# Designing an antibody Fv against the helical face of FliS

A protein surface that mixes greasy and charged side chains poses an awkward problem. Covering hydrocarbon is usually rewarding, but stripping water from a nearby charge is costly unless something takes the water's place. This site on the flagellar secretion chaperone FliS of Kerstersia gyiorum has just that mixture, with exposed leucines sharing a set of helices with acids, bases and amides.

Target sequence: MNTFSYSAGRRPGQGARAYARIGLETQVGSASPQRLITLLFDGALAAVAKARHQLAAHDIAGRGQSVSKAVDIVQNGLMNSLNLDAGGELAANLHDLYDYIIRQLLLGNLQADDDALQRAATLLGQIADAWRSGVDTPASGSHALTP

Starting antibody Fv: VH: EVQLQESGPSLVKPSQTLSLTCSVTGDSITSDVWSWIRKFPGNKLEYMGYIIKNGNTYYHPSLKSRISITRDTSKNQHYLQLSSVTTEDTATYYCANYFLDYWGEGTLVTVSA VL: DIVLTQSPATLSVTPGDSVSLSCRASQSVKSWLHWYQQKSHESPRLLIKYAKYLESGIPSRFSGSGSGTDFTLSINSVETEDFGMYFCQQYLGNLFTFGGGTKLEIK

Computed backbone of the complex, before any changes:
Amino acid sequence: MNTFSYSAGRRPGQGARAYARIGLETQVGSASPQRLITLLFDGALAAVAKARHQLAAHDIAGRGQSVSKAVDIVQNGLMNSLNLDAGGELAANLHDLYDYIIRQLLLGNLQADDDALQRAATLLGQIADAWRSGVDTPASGSHALTP
Amino acid sequence: EVQLQESGPSLVKPSQTLSLTCSVTGDSITSDVWSWIRKFPGNKLEYMGYIIKNGNTYYHPSLKSRISITRDTSKNQHYLQLSSVTTEDTATYYCANYFLDYWGEGTLVTVSA
Amino acid sequence: DIVLTQSPATLSVTPGDSVSLSCRASQSVKSWLHWYQQKSHESPRLLIKYAKYLESGIPSRFSGSGSGTDFTLSINSVETEDFGMYFCQQYLGNLFTFGGGTKLEIK
Repeated sequence: MNTFSYSAGRRPGQGARAYARIGLETQVGSASPQRLITLLFDGALAAVAKARHQLAAHDIAGRGQSVSKAVDIVQNGLMNSLNLDAGGELAANLHDLYDYIIRQLLLGNLQADDDALQRAATLLGQIADAWRSGVDTPASGSHALTP
Repeated sequence: EVQLQESGPSLVKPSQTLSLTCSVTGDSITSDVWSWIRKFPGNKLEYMGYIIKNGNTYYHPSLKSRISITRDTSKNQHYLQLSSVTTEDTATYYCANYFLDYWGEGTLVTVSA
Repeated sequence: DIVLTQSPATLSVTPGDSVSLSCRASQSVKSWLHWYQQKSHESPRLLIKYAKYLESGIPSRFSGSGSGTDFTLSINSVETEDFGMYFCQQYLGNLFTFGGGTKLEIK
């Protein structure tokens, strides 16, 4: 019997539809855009935490897989969902922060550098915390979920 | 704010070693990964290799028997050495960071008898 | 090695024309593809990251599209400062490779 898991290695699903296909079983069509973005942050943070554990355990191949997953979530989920036209300066600033996070993840993996992975996780977590605090935060107003 | 400048001889004879210096200002060389790239006369670009924070290097397979990338952290400089050069090594040589968003001005090296 | 093939090799246009430059990868590079501009006697300049995101300070007449193996750089209404070489570059592996370049020149 399959164990329910968010991680990409088990039964990934996607979210209203996309996140359920990455392995999170959700009610299709009832998932709000806010819940989908929250799941992307949680997935990315979990992948970075796994990469940091794998770095400490000297699991080079696993660390690479976990970093690639985190980069994919940030680039294809979070960065792609930014509304640069309507979001103004805040959306542009979030784009730059996501670009910085991606670079820290790639350099951290390339160099086995936990400080770089930690910087990425800390910044990503700060953005996620702002998102979870509600619609009045700059991060909450800057994302769009478009197919 | 990060600036890169290549320096070294512009003319090298066949069979000699090409030696170039990349001087970095605005950041410490231990805070990034530094690369060498060359552009041949036909506008073909080749990523030659890089040096990471712990001093390990990674080289283009076609060059790995001839290339050496080193550094001197006290001078904030990286170095390229390419041995046994031929006229086919004539190119403009650039240093850059790993993601290639900071480039030096480039230096033309001609290999000629 | 991942081979990037750019076409056309040369593109002659008049200022005001709109153009598209092609880059095709020998295997999927996902979205891990950058575009560079290089004018005469200058260093390459990053234009577009991750196939479609404009670098800060790059005019909005530039855009990028594609994923996997087929990528396009578009310039809407070419200006005189846009003439020069354009390179695609992939970073999926440990060592990056570049396309052969497209020369954009005045007709």

HC and LC mark the binder's heavy and light chains, each numbered sequentially rather than by an antibody scheme. Residues without a chain label belong to FliS. All structures here, and all verdicts on whether a replacement helps or harms binding, come from calculation rather than measurement.

In the starting model, HC V33, HC Y50, HC I52, HC Y98 and HC F99 gather around the target's L106, L107 and L110. Nearby, HC D101 pairs with R103 and LC K49 with D99, while LC Y50 and LC Y53 lie against a mixed surface that includes Q75, M79 and I102.

## 1. HC K53R and HC Y58G

HC K53R with HC Y58G gives a predicted gain over the starting design. In CDR-H2, arginine keeps the lysine's backbone hydrogen bond with Q111 and its salt bridge to D113, while HC position 58 makes no lasting contact in either form. The new interactions appear on the other chain, where LC K30 pairs with D72 and LC S31 hydrogen-bonds to N76. Neither replacement can be credited alone, and both are carried forward.

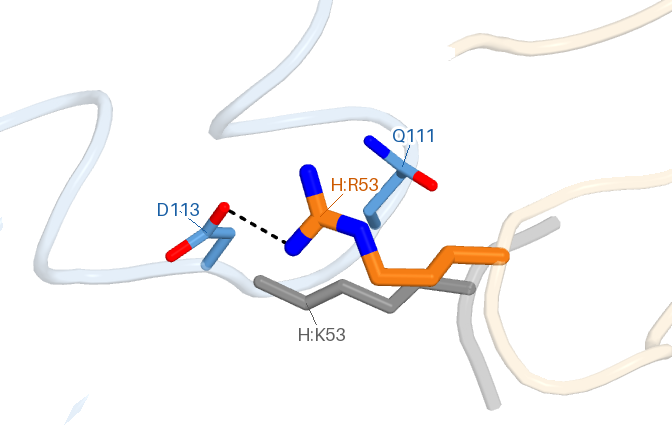
HC K53R beside Q111 and D113, with the old side chain in gray, the new one in orange and target residues in blue. In every panel, a dashed line is a polar contact in that particular model; the description keeps to bonds found in a majority of the models.

## 2. LC S31T and LC Y50F

Combining LC S31T with LC Y50F is predicted to be deleterious relative to the best design so far. The threonine in CDR-L1 hydrogen-bonds to Q75 as well as N76. In CDR-L2, however, phenylalanine lacks the hydroxyl that tyrosine offered D99. It stays against Q75 and I102 but leaves M79 and D99, and the binder shifts. The lost hydrogen bond is a plausible cause, and the variant is set aside.

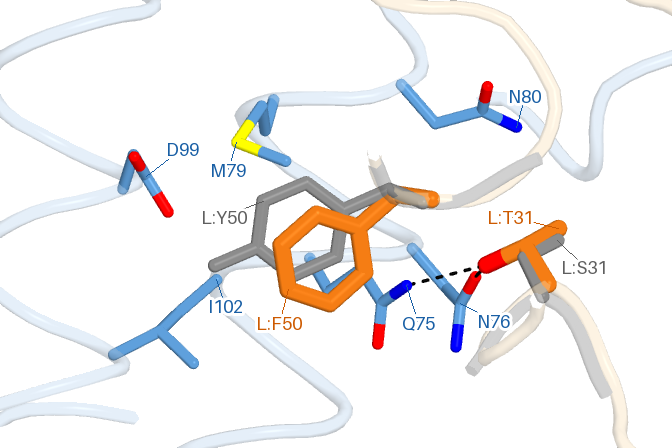
LC Y50F and LC S31T among Q75, N76, M79, N80, D99 and I102.

## 3. HC Y50D and LC Y50K

The calculation strongly disfavors HC Y50D with LC Y50K. No reliable binding arrangement emerges, so only the old contacts offer clues. HC Y50 rested on L110, and LC Y50 covered Q75, M79, D99 and I102. Lysine might in principle pair with D99, but charged groups are probably poor substitutes for rings lying against nonpolar side chains.

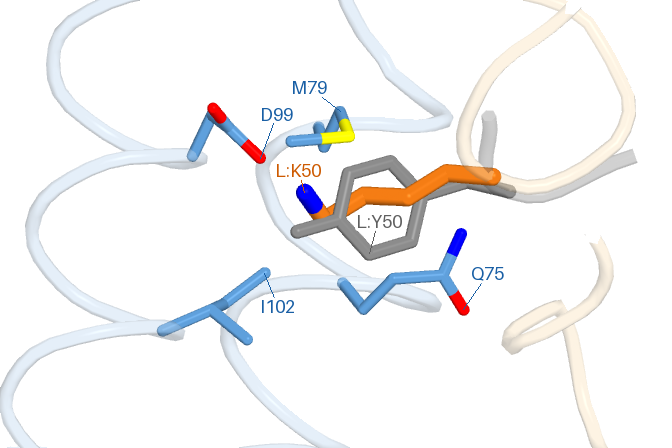
LC Y50K near Q75, M79, D99 and I102, with the variant laid onto the earlier design's pose.

## 4. LC S31A and LC G93S

LC S31A plus LC G93S is computed to be favorable and becomes the best design so far. Alanine gives up the serine's hydrogen bond to N76 and makes a backbone hydrogen bond with Q75. LC position 93, in CDR-L3, has no persistent contact before or after. Meanwhile LC W32 settles against S68 and L106, and LC Y53 bonds to the backbone of N80, suggesting that the light chain seats better overall.

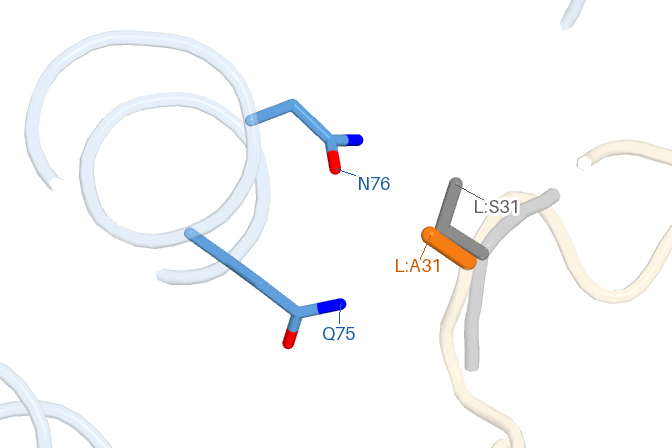
LC S31A with Q75 and N76, the old binder laid onto the new pose.

## 5. HC D101A and LC Y50F

A large predicted loss follows from HC D101A with LC Y50F, and the binder can no longer be placed with confidence. Alanine removes the CDR-H3 carboxylate that paired with R103, and phenylalanine removes the hydroxyl that bonded to D99. The earlier variant containing LC Y50F suffered less, which hints that the salt bridge matters, although the two differ elsewhere too.

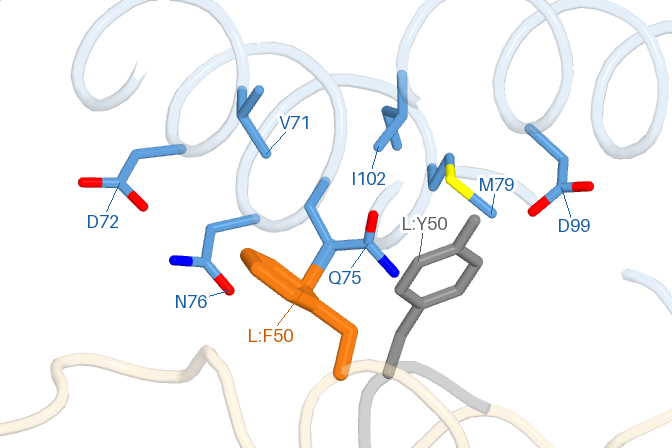
LC Y50F with surrounding target residues, including Q75, M79, D99 and I102.

## 6. LC K30L and LC K49G

LC K30L together with LC K49G is computed to be highly unfavorable. LC K30 lay against P12 and D72, whereas leucine only grazes D72. Glycine erases the salt bridge from the framework residue LC K49 to D99. The binder moves, parting LC W32 from S68 and breaking a hydrogen bond between LC Y91 and Q75. Removing positive charges that face target acids is a likely explanation.

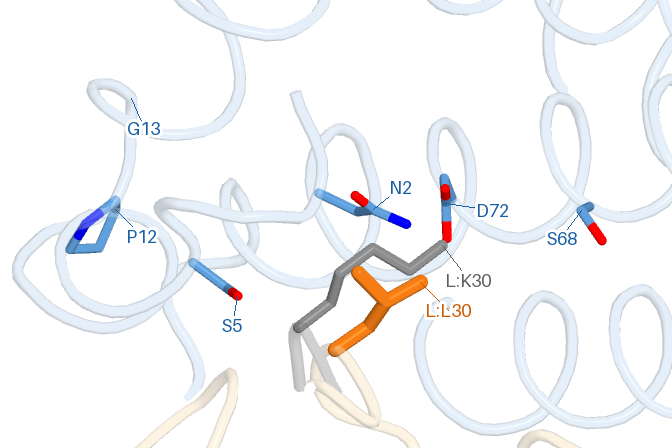
LC K30L near N2, S5, P12, G13, S68 and D72.

## 7. HC Y50T and LC L92H

The variant with HC Y50T and LC L92H is disfavored by the calculation. Threonine does not reach L110 as the CDR-H2 tyrosine did, and HC V33 also loses touch with that leucine. Since LC position 92 has no regular partner in either form, poorer coverage of L110 is the simpler reading.

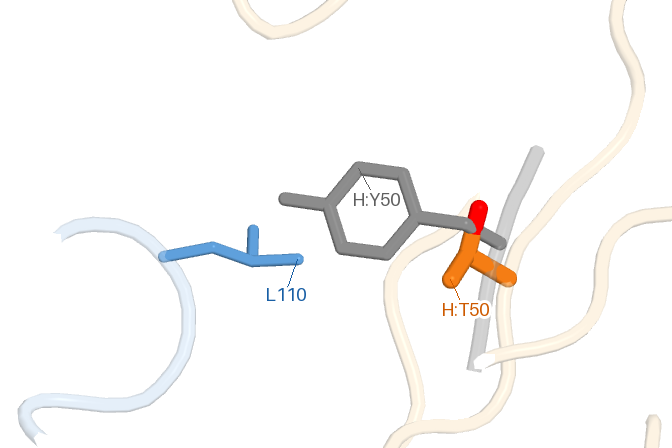
HC Y50T next to L110.

## 8. HC I52L and LC W32L

HC I52L with LC W32L is predicted to be beneficial, and both replacements are kept. The heavy-chain leucine meets L110 and Q111 just as isoleucine did. In CDR-L1, tryptophan spanned S68, V71 and L106, while leucine retains only V71. The hydrogen bonds from LC A31 and LC Y91 to Q75 also disappear, as does the contact of HC V33 with L110. These thinner contacts do not explain the gain.

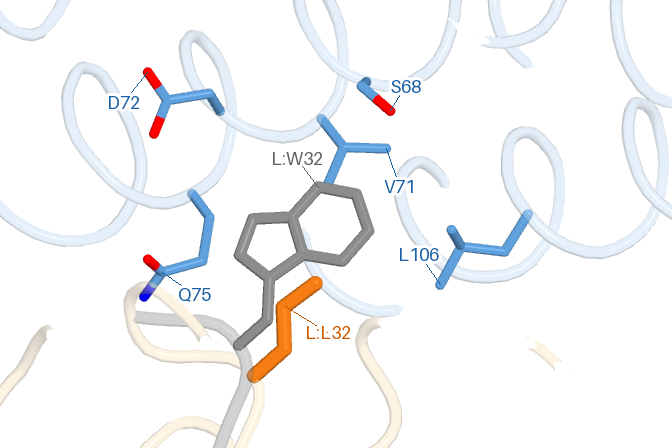
LC W32L among S68, V71, D72, Q75 and L106.

## 9. HC L52E and LC Y50R

Introducing HC L52E and LC Y50R brings a steep predicted loss, with no dependable model of the complex. Glutamate would put a charge where leucine lay against L110 and Q111. Arginine could complement D99, but probably cannot reproduce the tyrosine ring's fit against M79 and I102. Either replacement could be responsible.

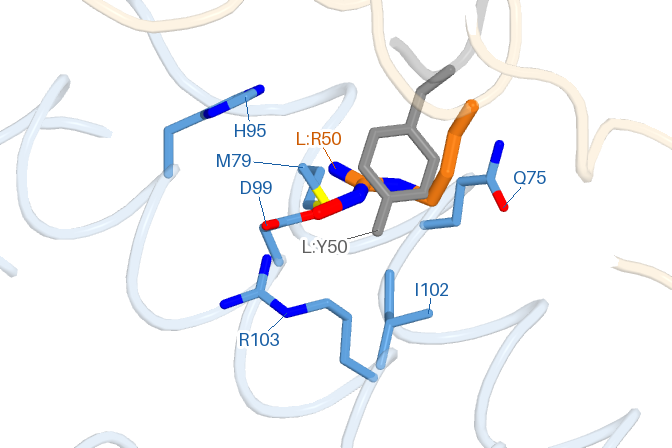
LC Y50R with Q75, M79, H95, D99, I102 and R103.

## 10. HC L52F and HC Y98A

HC L52F paired with HC Y98A is strongly disfavored by the calculation. Phenylalanine still meets L110 and Q111, but its neighbors HC V33 and HC R53 lose their hold on Q111. In CDR-H3, alanine merely brushes L107, where tyrosine covered both L107 and L110. A new hydrogen bond from LC K30 to S68 does not compensate. A gap over the leucines, crowding near Q111, or both may be at fault.

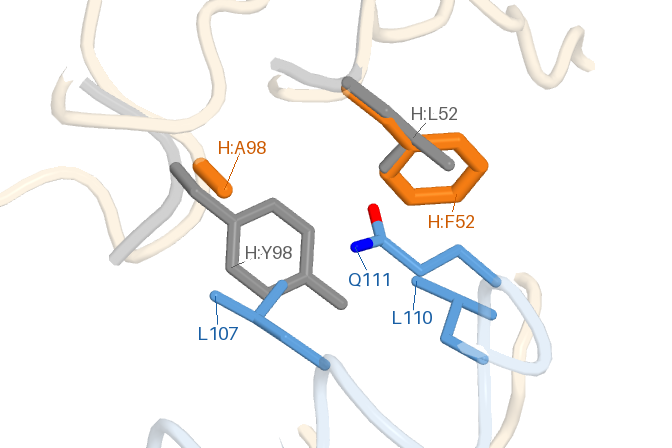
HC L52F and HC Y98A by L107, L110 and Q111, the old binder laid onto the new pose.

## 11. HC L52F and HC F99H

With HC F99H as its partner, HC L52F gives a variant predicted to be severely deleterious. Its placement on FliS is uncertain. In the best design so far, HC F99 of CDR-H3 lies across R103, L106 and L107, a largely hydrocarbon bed that should suit the smaller, more polar histidine less well. HC L52F may share the blame.

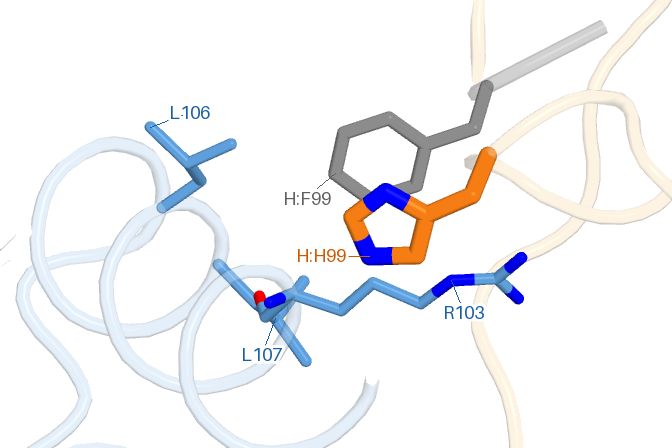
HC F99H beside R103, L106 and L107.

## 12. HC F99L and LC Y50R

HC F99L with LC Y50R is computed to be very unfavorable and yields no convincing complex. Leucine preserves the greasy character of HC F99 but not its broad, flat face. Because LC Y50R has already appeared in a large predicted loss, this variant cannot show whether the leucine alone would be tolerated.

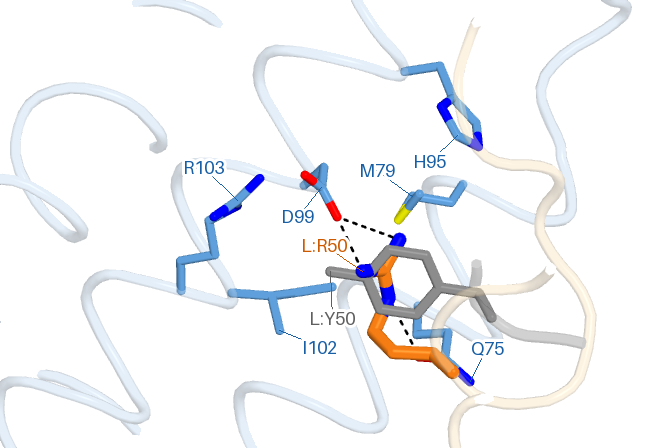
LC Y50R amid Q75, M79, H95, D99, I102 and R103.

## 13. LC K49L and LC N94K

The replacements LC K49L and LC N94K lead to a predicted loss. In CDR-L3, lysine touches L110 as asparagine did. Leucine at LC position 49 makes only glancing contact with D99 and R103, removing both the salt bridge to the former and the repulsion from the latter. The attraction to D99 seems to be worth that repulsion, though the new lysine may carry its own cost.

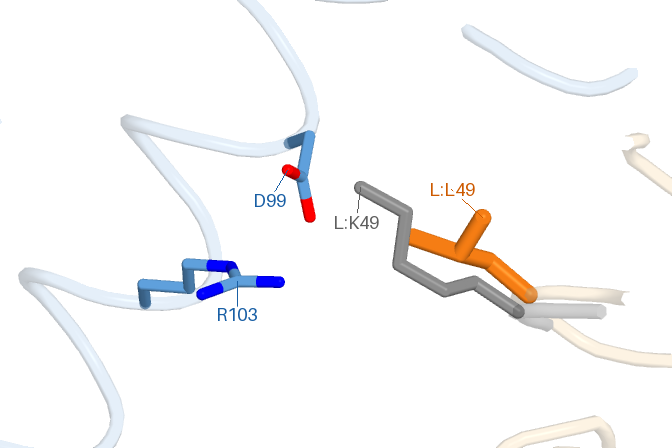
LC K49L near D99 and R103.

## 14. HC S31N and LC L92Y

The calculation favors HC S31N with LC L92Y, making this the best design so far. Neither position, in CDR-H1 and CDR-L3 respectively, steadily engages FliS before or after. Elsewhere, LC Y91 comes away from L106. The contacts leave this gain unexplained.

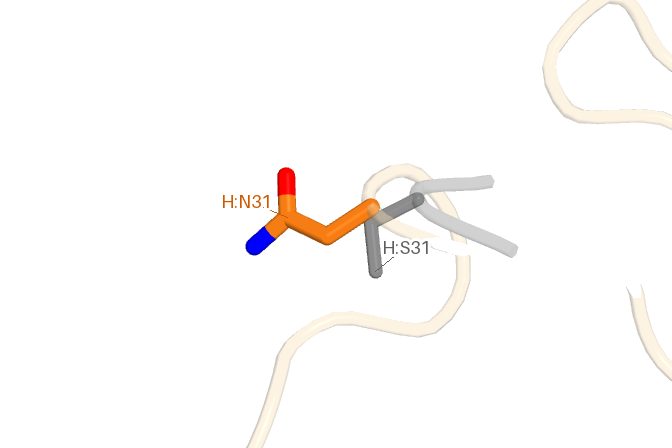
HC S31N, with no target residue close enough to be drawn.

## 15. HC F99L and LC Y50V

HC F99L alongside LC Y50V produces a large predicted loss and no trustworthy binding geometry. Both new side chains are hydrophobic, so greasiness alone appears insufficient for this pair of positions. Valine cannot supply the tyrosine's hydrogen bond to D99, and leucine offers less surface than phenylalanine to R103, L106 and L107.

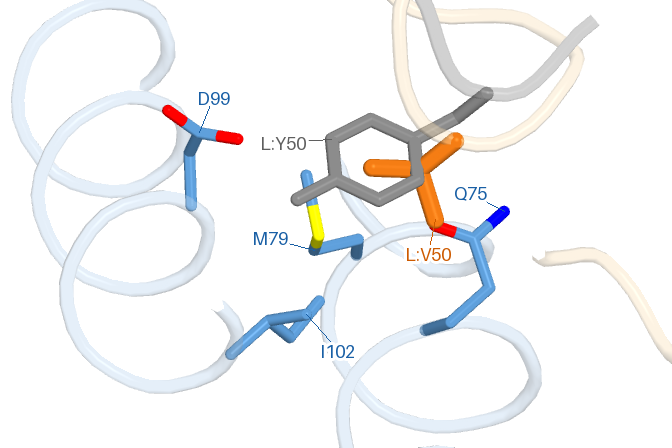
LC Y50V with Q75, M79, D99 and I102.

## 16. LC K30R and LC Y50P

LC K30R combined with LC Y50P is predicted to be strongly deleterious. Arginine rests against D72, which the lysine now scarcely reaches. LC A31 also regains Q75, and LC Y91 regains L106. Proline, however, keeps only M79 from the tyrosine's footprint, giving up Q75, I102 and the bond to D99. That sacrifice, perhaps with strain in the loop, apparently outweighs the added contacts.

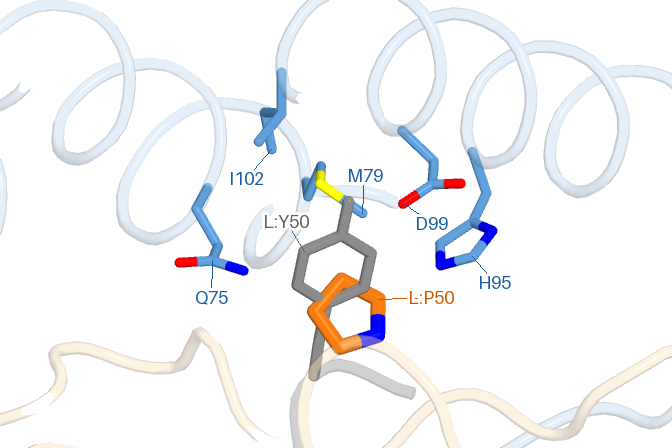
LC Y50P among Q75, M79, H95, D99 and I102.

## 17. HC L52K and HC F99R

The variant bearing HC L52K and HC F99R is computed to be highly unfavorable, and its docking cannot be resolved with confidence. Both replacements put positive charge where nonpolar side chains covered the target's leucines. The cost of burying those charges, plus possible repulsion between the new arginine and R103, is a reasonable explanation.

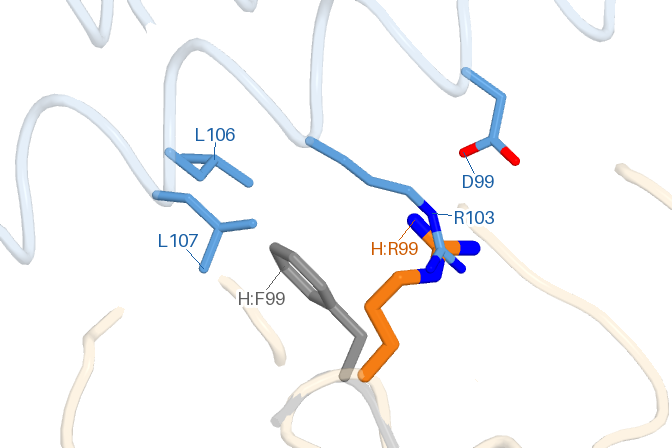
HC F99R near D99, R103, L106 and L107, with the variant laid onto the earlier design's pose.

## The final design and what FliS wants

The overall best is variant 14, a large predicted gain over the start. It carries HC S31N, HC I52L, HC K53R and HC Y58G, together with LC S31A, LC W32L, LC L92Y and LC G93S, and its interface is modelled with confidence.

Final sequence: VH: EVQLQESGPSLVKPSQTLSLTCSVTGDSITNDVWSWIRKFPGNKLEYMGYILRNGNTGYHPSLKSRISITRDTSKNQHYLQLSSVTTEDTATYYCANYFLDYWGEGTLVTVSA VL: DIVLTQSPATLSVTPGDSVSLSCRASQSVKALLHWYQQKSHESPRLLIKYAKYLESGIPSRFSGSGSGTDFTLSINSVETEDFGMYFCQQYYSNLFTFGGGTKLEIK

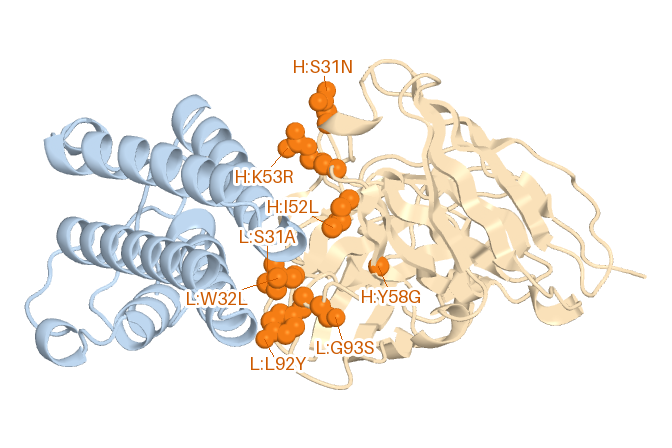
The whole final complex, with FliS in pale blue, the binder in pale orange and side chains that differ from the start as orange spheres.

The predictions favor a nonpolar, largely aromatic cover over L106, L107 and L110. HC Y50, HC Y98 and HC F99 supply the rings, with aliphatic support from HC V33 and HC L52. At the edge, HC R53 holds Q111, although in the final model it lacks the salt bridge to D113 and sits near the like charge of R119.

They also favor matched partners for the neighboring charges: an acid at HC position 101 for R103, and a lysine at LC position 49 for D99. Tyrosine appears to suit LC position 50 because it both bonds to D99 and lies against Q75, M79 and I102. Every variant that replaces it is disfavored, though each also carries a second replacement. LC Y53, never varied, extends the interface over M79, N80, L84 and H95, and leucine suffices at LC position 32 against V71.

The changes to avoid, by these predictions, are shrinking the central rings, placing charges over the leucine patch and removing the partners of D99 and R103. The favored variants keep that core chemistry and pair conservative replacements or changes at the rim, often at positions with no lasting contact with FliS.